# Fitting a helical minibinder to a DUF1805 domain

A protein surface that mixes oily and charged side chains poses an awkward problem: a binder must cover the hydrocarbon closely without cutting charges off from water and leaving them unpaired. The target here, a DUF1805 domain-containing protein from unclassified Candidatus Altiarchaeales, presented such a surface across its strands, loops and a helix.

Target sequence: MFEVKMIGEATGFRIGLEHAGLFLIKADKGLIACSYLSIETAERLGDALCLVSGVSSFEEVLEVEIREVSSKARKYGVREGMLGREALKLLS

Starting binder sequence: SNHVTKKSLKRVVRRLKEVSKDYPEVRKKAEELEEIIDEMPEDGPPDMSIFLEFLDLARVAKMAGNEEALAILGKFLKAYLRQLMKQ

Nothing was measured experimentally; all structures and binding effects are computational predictions.

The 87-residue binder met the target with its third and fourth helices. Each candidate added mutations to the working design, the best binder so far, and was compared with it.

## M48Q + R82Q

M48Q + R82Q was computed to be neutral. In helix 3, Gln48 kept methionine's contact with target Thr41, reached target Leu37 and hydrogen-bonded to the backbone of target Ser38. In helix 4, Gln82 settled against target Leu17, which arginine had only grazed. The hydrogen bond may merely have repaid the cost of taking an amide out of water. Neither mutation was kept.

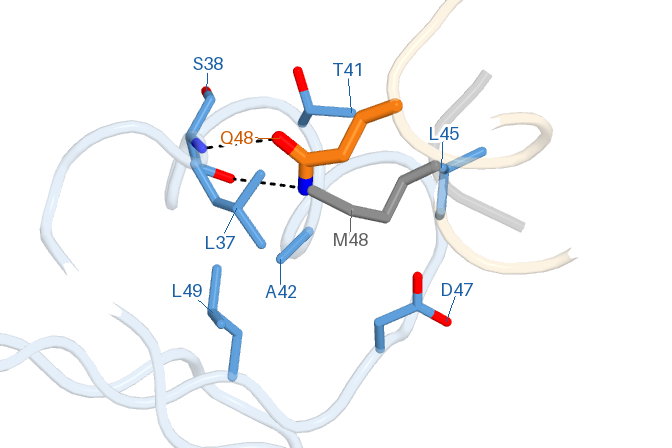
M48Q near target Leu37, Ser38 and Thr41, with the old side chain gray, the new one orange and target residues blue. In every panel, a dashed line is a polar contact in that particular model; some don't hold up in repeat predictions, and the text doesn't count them.

## K62V + G74V

This pair was computed to be strongly unfavorable. Binder Lys62 had lain against target Val4, but the shorter valine only brushed Val4 and Phe2. Binder Val74 pressed on target Phe2, which glycine had scarcely reached. Lost reach at 62 or crowding at 74 could have been responsible.

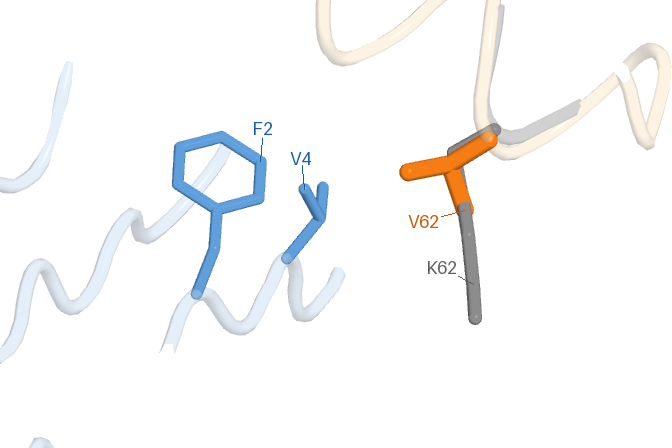
K62V beside target Phe2 and Val4, with the old binder laid onto the new pose.

## M48L + M85I

The effect of M48L + M85I was computed to be favorable. Binder residue 48 moved from target Thr41 to Ala42 and Asp47, and neighboring binder Ser49 gained a hydrogen bond to that aspartate. Binder Ile85 kept methionine's contact with target Tyr36 but gave up Leu17. Both new side chains are less flexible than methionine and may have been cheaper to immobilize. Their contributions were not separated, and both entered the working design.

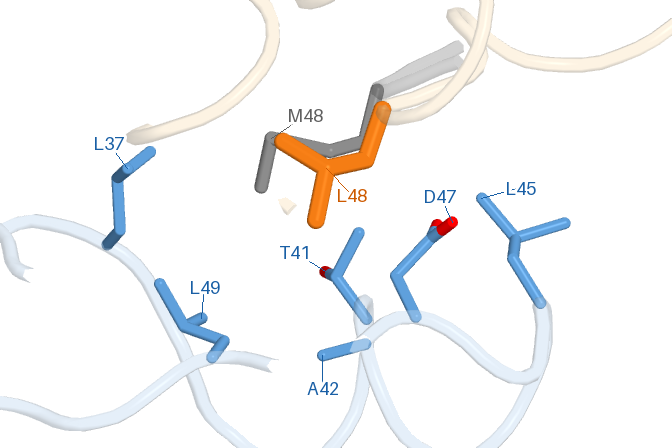
M48L among target Thr41, Ala42 and Asp47.

## L48I + L55N

L48I + L55N was computed to be highly unfavorable. Binder Ile48 left target Ala42 and Asp47 for Thr41, and the hydrogen bond from binder Ser49 disappeared. In mid-helix 3, Asn55 retained leucine's contact with target Phe13 but lost Lys26. A small amide was probably poor cover for an aromatic ring, though the shift at 48 may also have mattered.

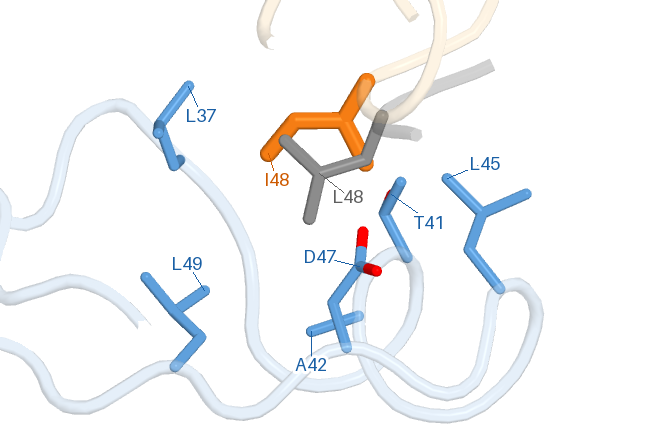
L48I near target Thr41, Ala42 and Asp47.

## L55I + K62M

A strongly unfavorable effect was computed for L55I + K62M. Binder Ile55 likewise held target Phe13 and lost Lys26, while binder Met62 touched target Met6 as well as Val4. Binder Leu48 and Ser49 both released target Asp47. Isoleucine branches nearer the backbone than leucine, so shape may have mattered at 55, but removing lysine's charge was another possible cause.

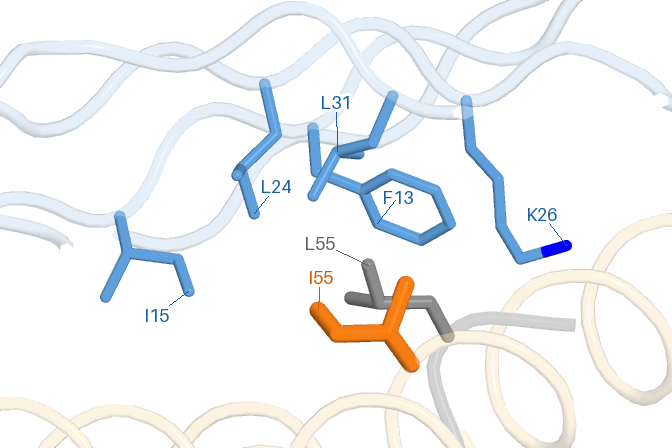
L55I beside target Phe13 and Lys26.

## L48F + L55Q

Together, L48F and L55Q were computed to be very unfavorable. The ring of binder Phe48 lay on target Leu31 and Leu37 instead of Ala42 and Asp47, and binder Gln55 kept only target Phe13. Binder Ser49 again lost its hydrogen bond. The ring may not have fitted leucine's niche, and the amide put polarity against a nonpolar surface.

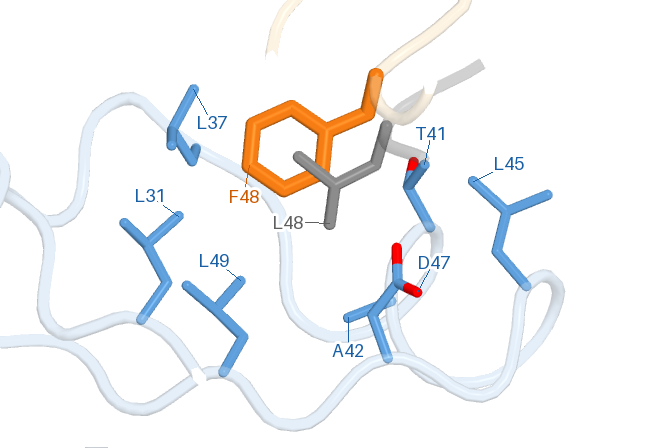
L48F among target Leu31, Leu37, Ala42 and Asp47.

## L48V + L84Q

L48V + L84Q was computed to be unfavorable. Binder Val48 touched target Thr41 and Leu45, apparently too short to hold Ala42 and Asp47. Near the end of helix 4, Leu84 had covered target Leu37, whereas glutamine found no stable partner. Either loss of packing could explain the result.

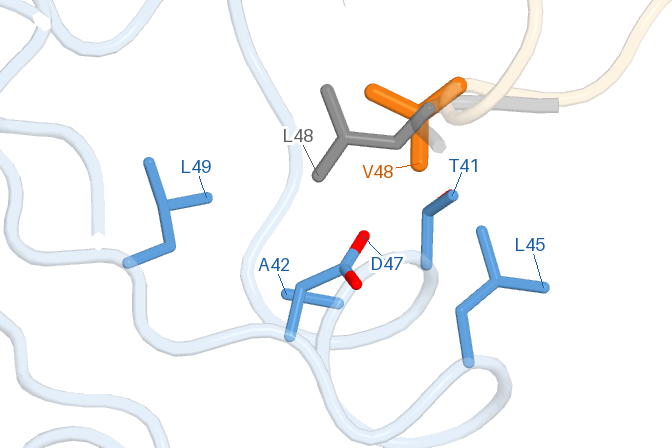
L48V near target Thr41, Ala42, Leu45 and Asp47.

## L48A + L55E

The combination L48A + L55E was computed to be severely unfavorable. No reliable pose emerged, so the new contacts were unknown. Alanine removed most of the side chain that had met target Ala42 and Asp47, and glutamate put a charge where leucine had covered target Phe13. Target Lys26 was nearby but evidently offered no rescue.

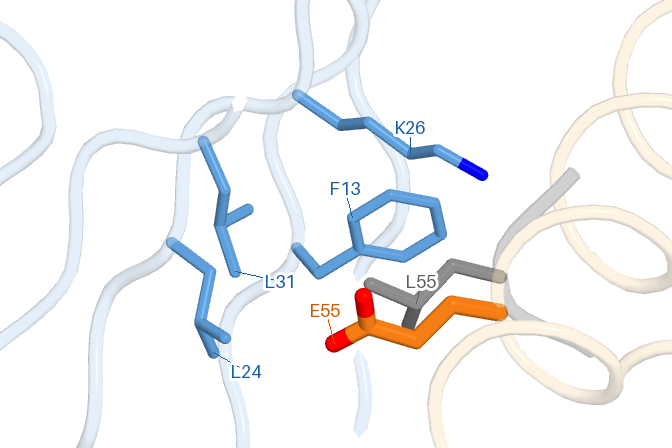
The site of L55E, with target Phe13, Leu24, Lys26 and Leu31.

## L52V + I85V

Neither a favorable nor an unfavorable effect was computed for L52V + I85V. Binder Val52 kept leucine's contact with target Lys26 but lost Leu31, and binder Val85 still reached target Tyr36. Both positions seemed to tolerate a smaller hydrocarbon. The working design stayed unchanged.

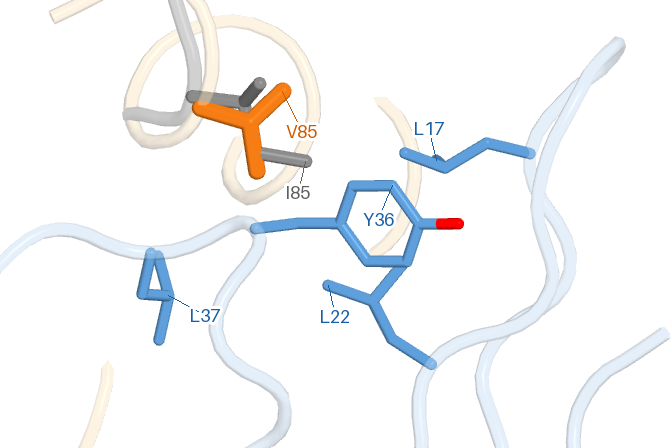
I85V near target Tyr36 and Leu37.

## F51V + L84F

This candidate, F51V + L84F, was computed to be unfavorable. In helix 3, Phe51 had rested on target Leu24, but valine made no lasting contact. Binder residue 84 exchanged target Leu37 for Thr41, and binder Asp47 and Ser49 lost their target contacts. Moving bulk from one helix to the other may have unsettled this end of the interface.

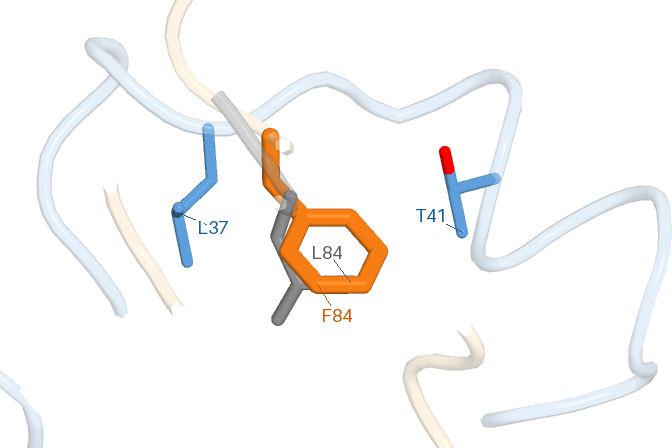
L84F beside target Leu37 and Thr41.

## L70D + L81I

L70D + L81I, both in helix 4, was computed to be strongly unfavorable. Binder Leu70 had skimmed target Phe2 and Val4; aspartate skimmed only Phe2. Binder Ile81 retained target Leu22 and Leu37 but lost Ile15. These modest changes did not readily explain so large a penalty, although a charge beside nonpolar residues could have been costly.

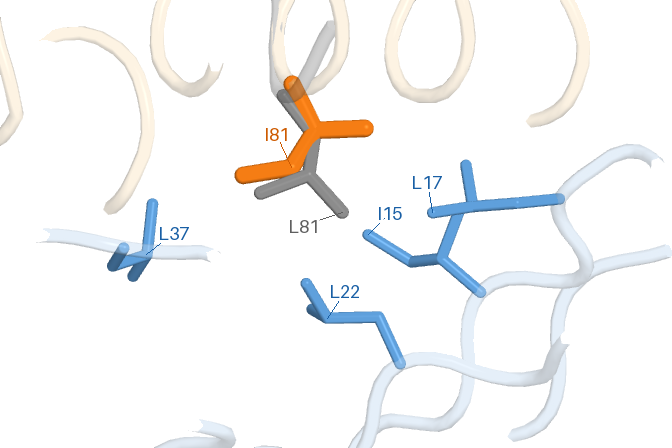
L81I among target Ile15, Leu22 and Leu37.

## L81H + I85V

An unfavorable result was computed for L81H + I85V. Binder His81 lost target Ile15, kept Leu22 and Leu37, and hydrogen-bonded to Ser35. Binder Val85 touched target Leu37 in addition to Tyr36. Since I85V had appeared in a neutral candidate, histidine was the likelier cause, perhaps because one hydrogen bond could not repay placing a polar ring among leucines.

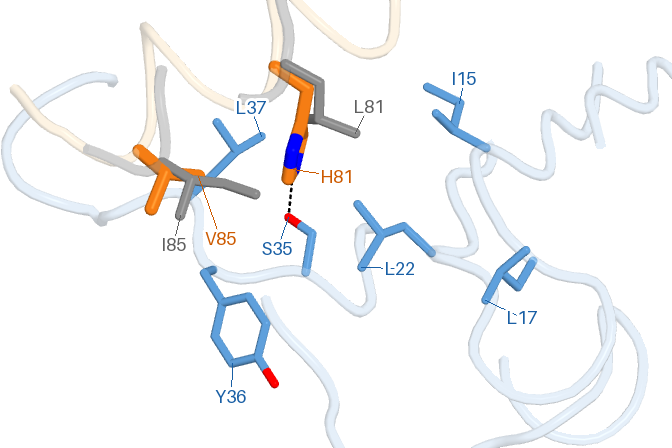
L81H + I85V near target Ile15, Leu22, Ser35, Tyr36 and Leu37.

## D47T + L81A

D47T + L81A was computed to make little difference. In the loop before helix 3, Thr47 lay on target Leu45 as aspartate had. Binder Ala81 only grazed target Ile15 and Leu22, while binder Arg82 gained a salt bridge to target Glu18. Unless these changes offset each other, bulk at 81 was dispensable, which cast more suspicion on L70D in the earlier pair. Neither mutation was retained.

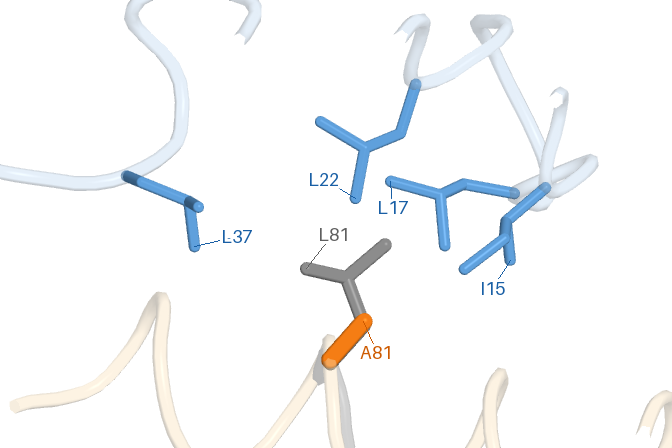
L81A facing target Ile15, Leu22 and Leu37.

## F51N + R59Y

F51N + R59Y was computed to be deeply unfavorable. The complex could not be modelled with confidence. Binder Phe51 had covered target Leu24, and binder Arg59 had stretched over target Met6 and Thr11. A polar group at 51 or a rigid, uncharged ring at 59 might have spoiled the fit.

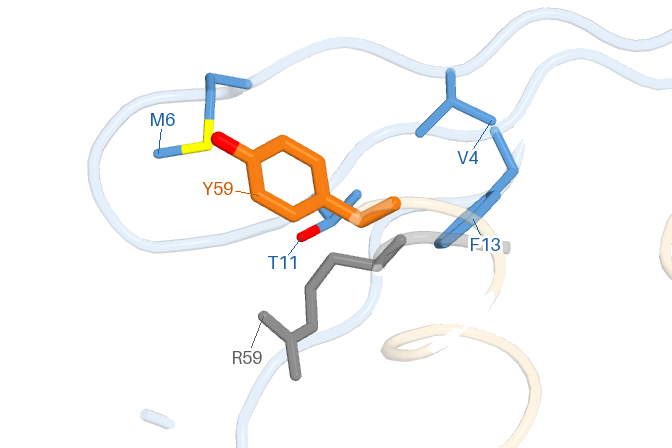
The site of R59Y, with target Met6, Thr11 and Phe13.

## L55F + R59G

The outcome of L55F + R59G was computed to be very unfavorable. Binder Phe55 spread beyond target Phe13 and Lys26 to Thr11, Gly12, Leu24 and Leu31, while binder Gly59 almost lost touch with target Met6 and Thr11. The broader contact did not compensate, perhaps because the ring crowded the site or because glycine removed arginine's packing and loosened the helix.

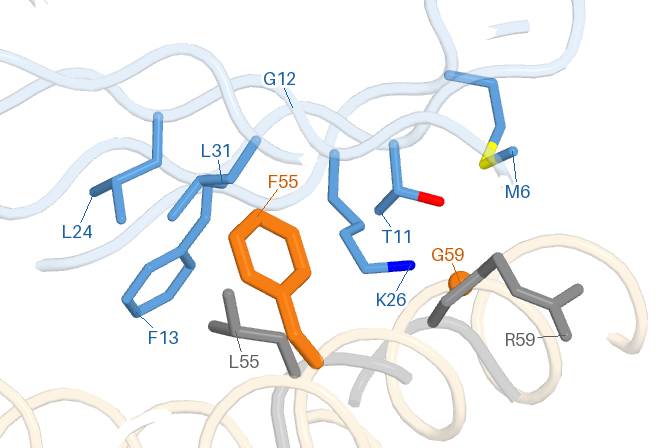
L55F + R59G over target Met6, Thr11, Phe13, Leu24 and Lys26.

## F51L + E53D

F51L + E53D was computed to be favorable. Binder Leu51 gave up target Leu24 and only brushed Leu37, and binder residue 53 had no persistent target contact before or after. The gains appeared nearby: binder Asp47 formed a salt bridge with target Arg44, binder Leu48 reached target Leu49, and the backbone of binder Ser49 hydrogen-bonded to target Asp47. Replacing the ring may have let helix 3 seat better, though neither mutation was tested alone. Both joined the working design.

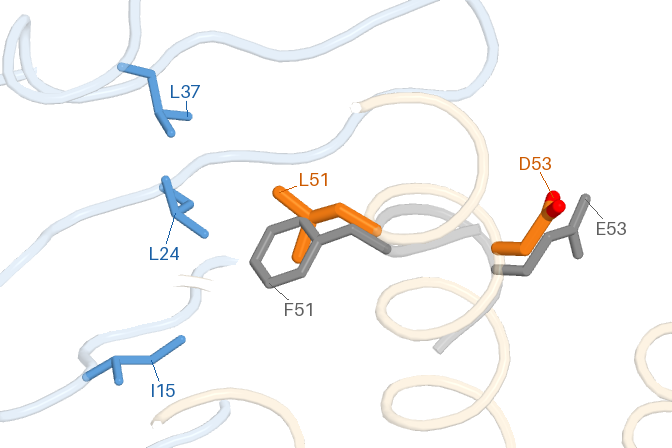
F51L + E53D with target Ile15, Leu24 and Leu37.

## G74A + K78L

For G74A + K78L, the change was computed to be highly unfavorable. Binder Ala74 pressed on target Phe2, as valine had, and binder Leu78 kept lysine's contact with target Ile15 but lost Met1. The distant salt bridge to target Arg44 also vanished. Even a methyl group at 74 may have nudged the binder out of place, although losing lysine could have contributed.

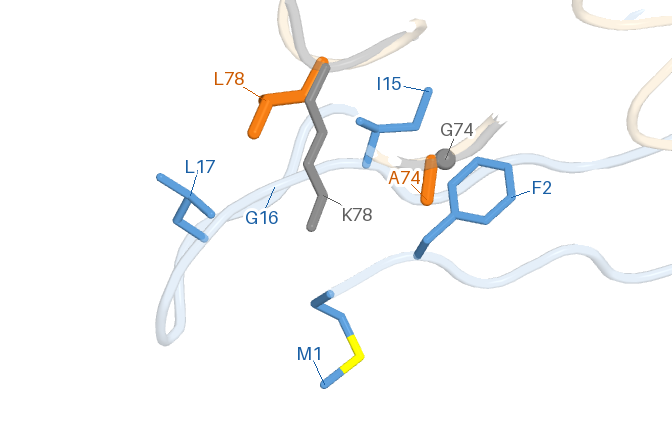
G74A + K78L near target Met1, Phe2 and Ile15.

## M63Y + L70F

M63Y + L70F was computed to be strongly unfavorable. Binder Tyr63 stayed on target Met6, as methionine had, and binder Phe70 turned light contacts with target Phe2 and Val4 into firm ones. Yet the bridge to target Arg44 and a hydrogen bond from binder Ser49 were lost. Added bulk at one end may have shifted the other.

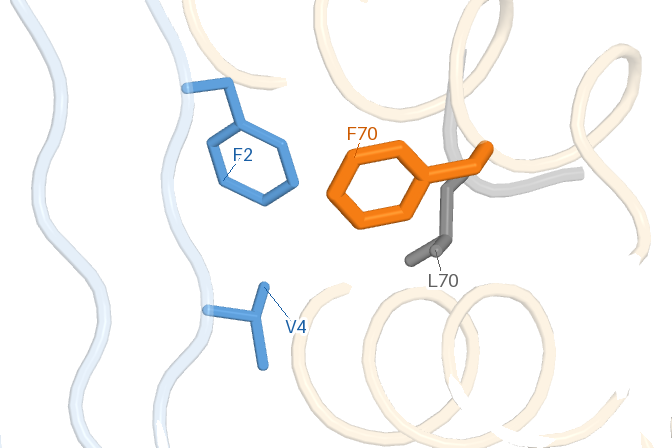
L70F against target Phe2 and Val4.

## The final design

The best design carried M48L + F51L + E53D + M85I. It was computed to be much more favorable than the start, with a confidently predicted interface.

Final binder sequence: SNHVTKKSLKRVVRRLKEVSKDYPEVRKKAEELEEIIDEMPEDGPPDLSILLDFLDLARVAKMAGNEEALAILGKFLKAYLRQLIKQ

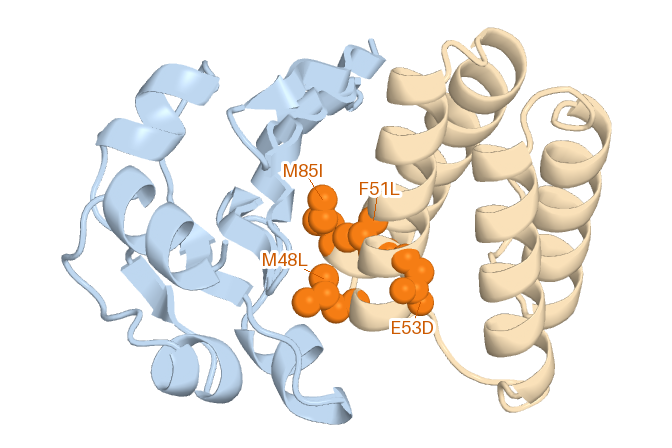
The final complex, with the target pale blue, the binder pale orange and side chains that differ from the start shown as orange spheres.

## What this target wants from a binder

The predictions favored medium-sized hydrocarbon side chains along helix 3: Leu48 against target Thr41, Ala42, Asp47 and Leu49, Leu55 over target Phe13 and Leu24, and leucine at 51. Every candidate that replaced Leu48 or Leu55 was computed to be unfavorable, although each carried a second mutation.

Polar partners bordered this packing. Binder Asp47 paired with target Arg44, binder Ser49 with target Asp47, and binder Asp56 with target Lys26. Binder Arg59 hydrogen-bonded to target Thr11 and the backbone of Glu9 and Ala10. The predictions also favored keeping the long binder Lys62 and Lys78, which lay over nonpolar target residues.

In helix 4, they favored nonpolar side chains at 81, 84 and 85, facing target Ile15, Leu22, Leu37 and Tyr36, with smaller ones tolerated at 81 and 85. They argued against polar groups at 51, 55 and 81, against replacing Gly74 or Leu70 beside target Phe2, and against adding aromatic rings simply to enlarge the contact.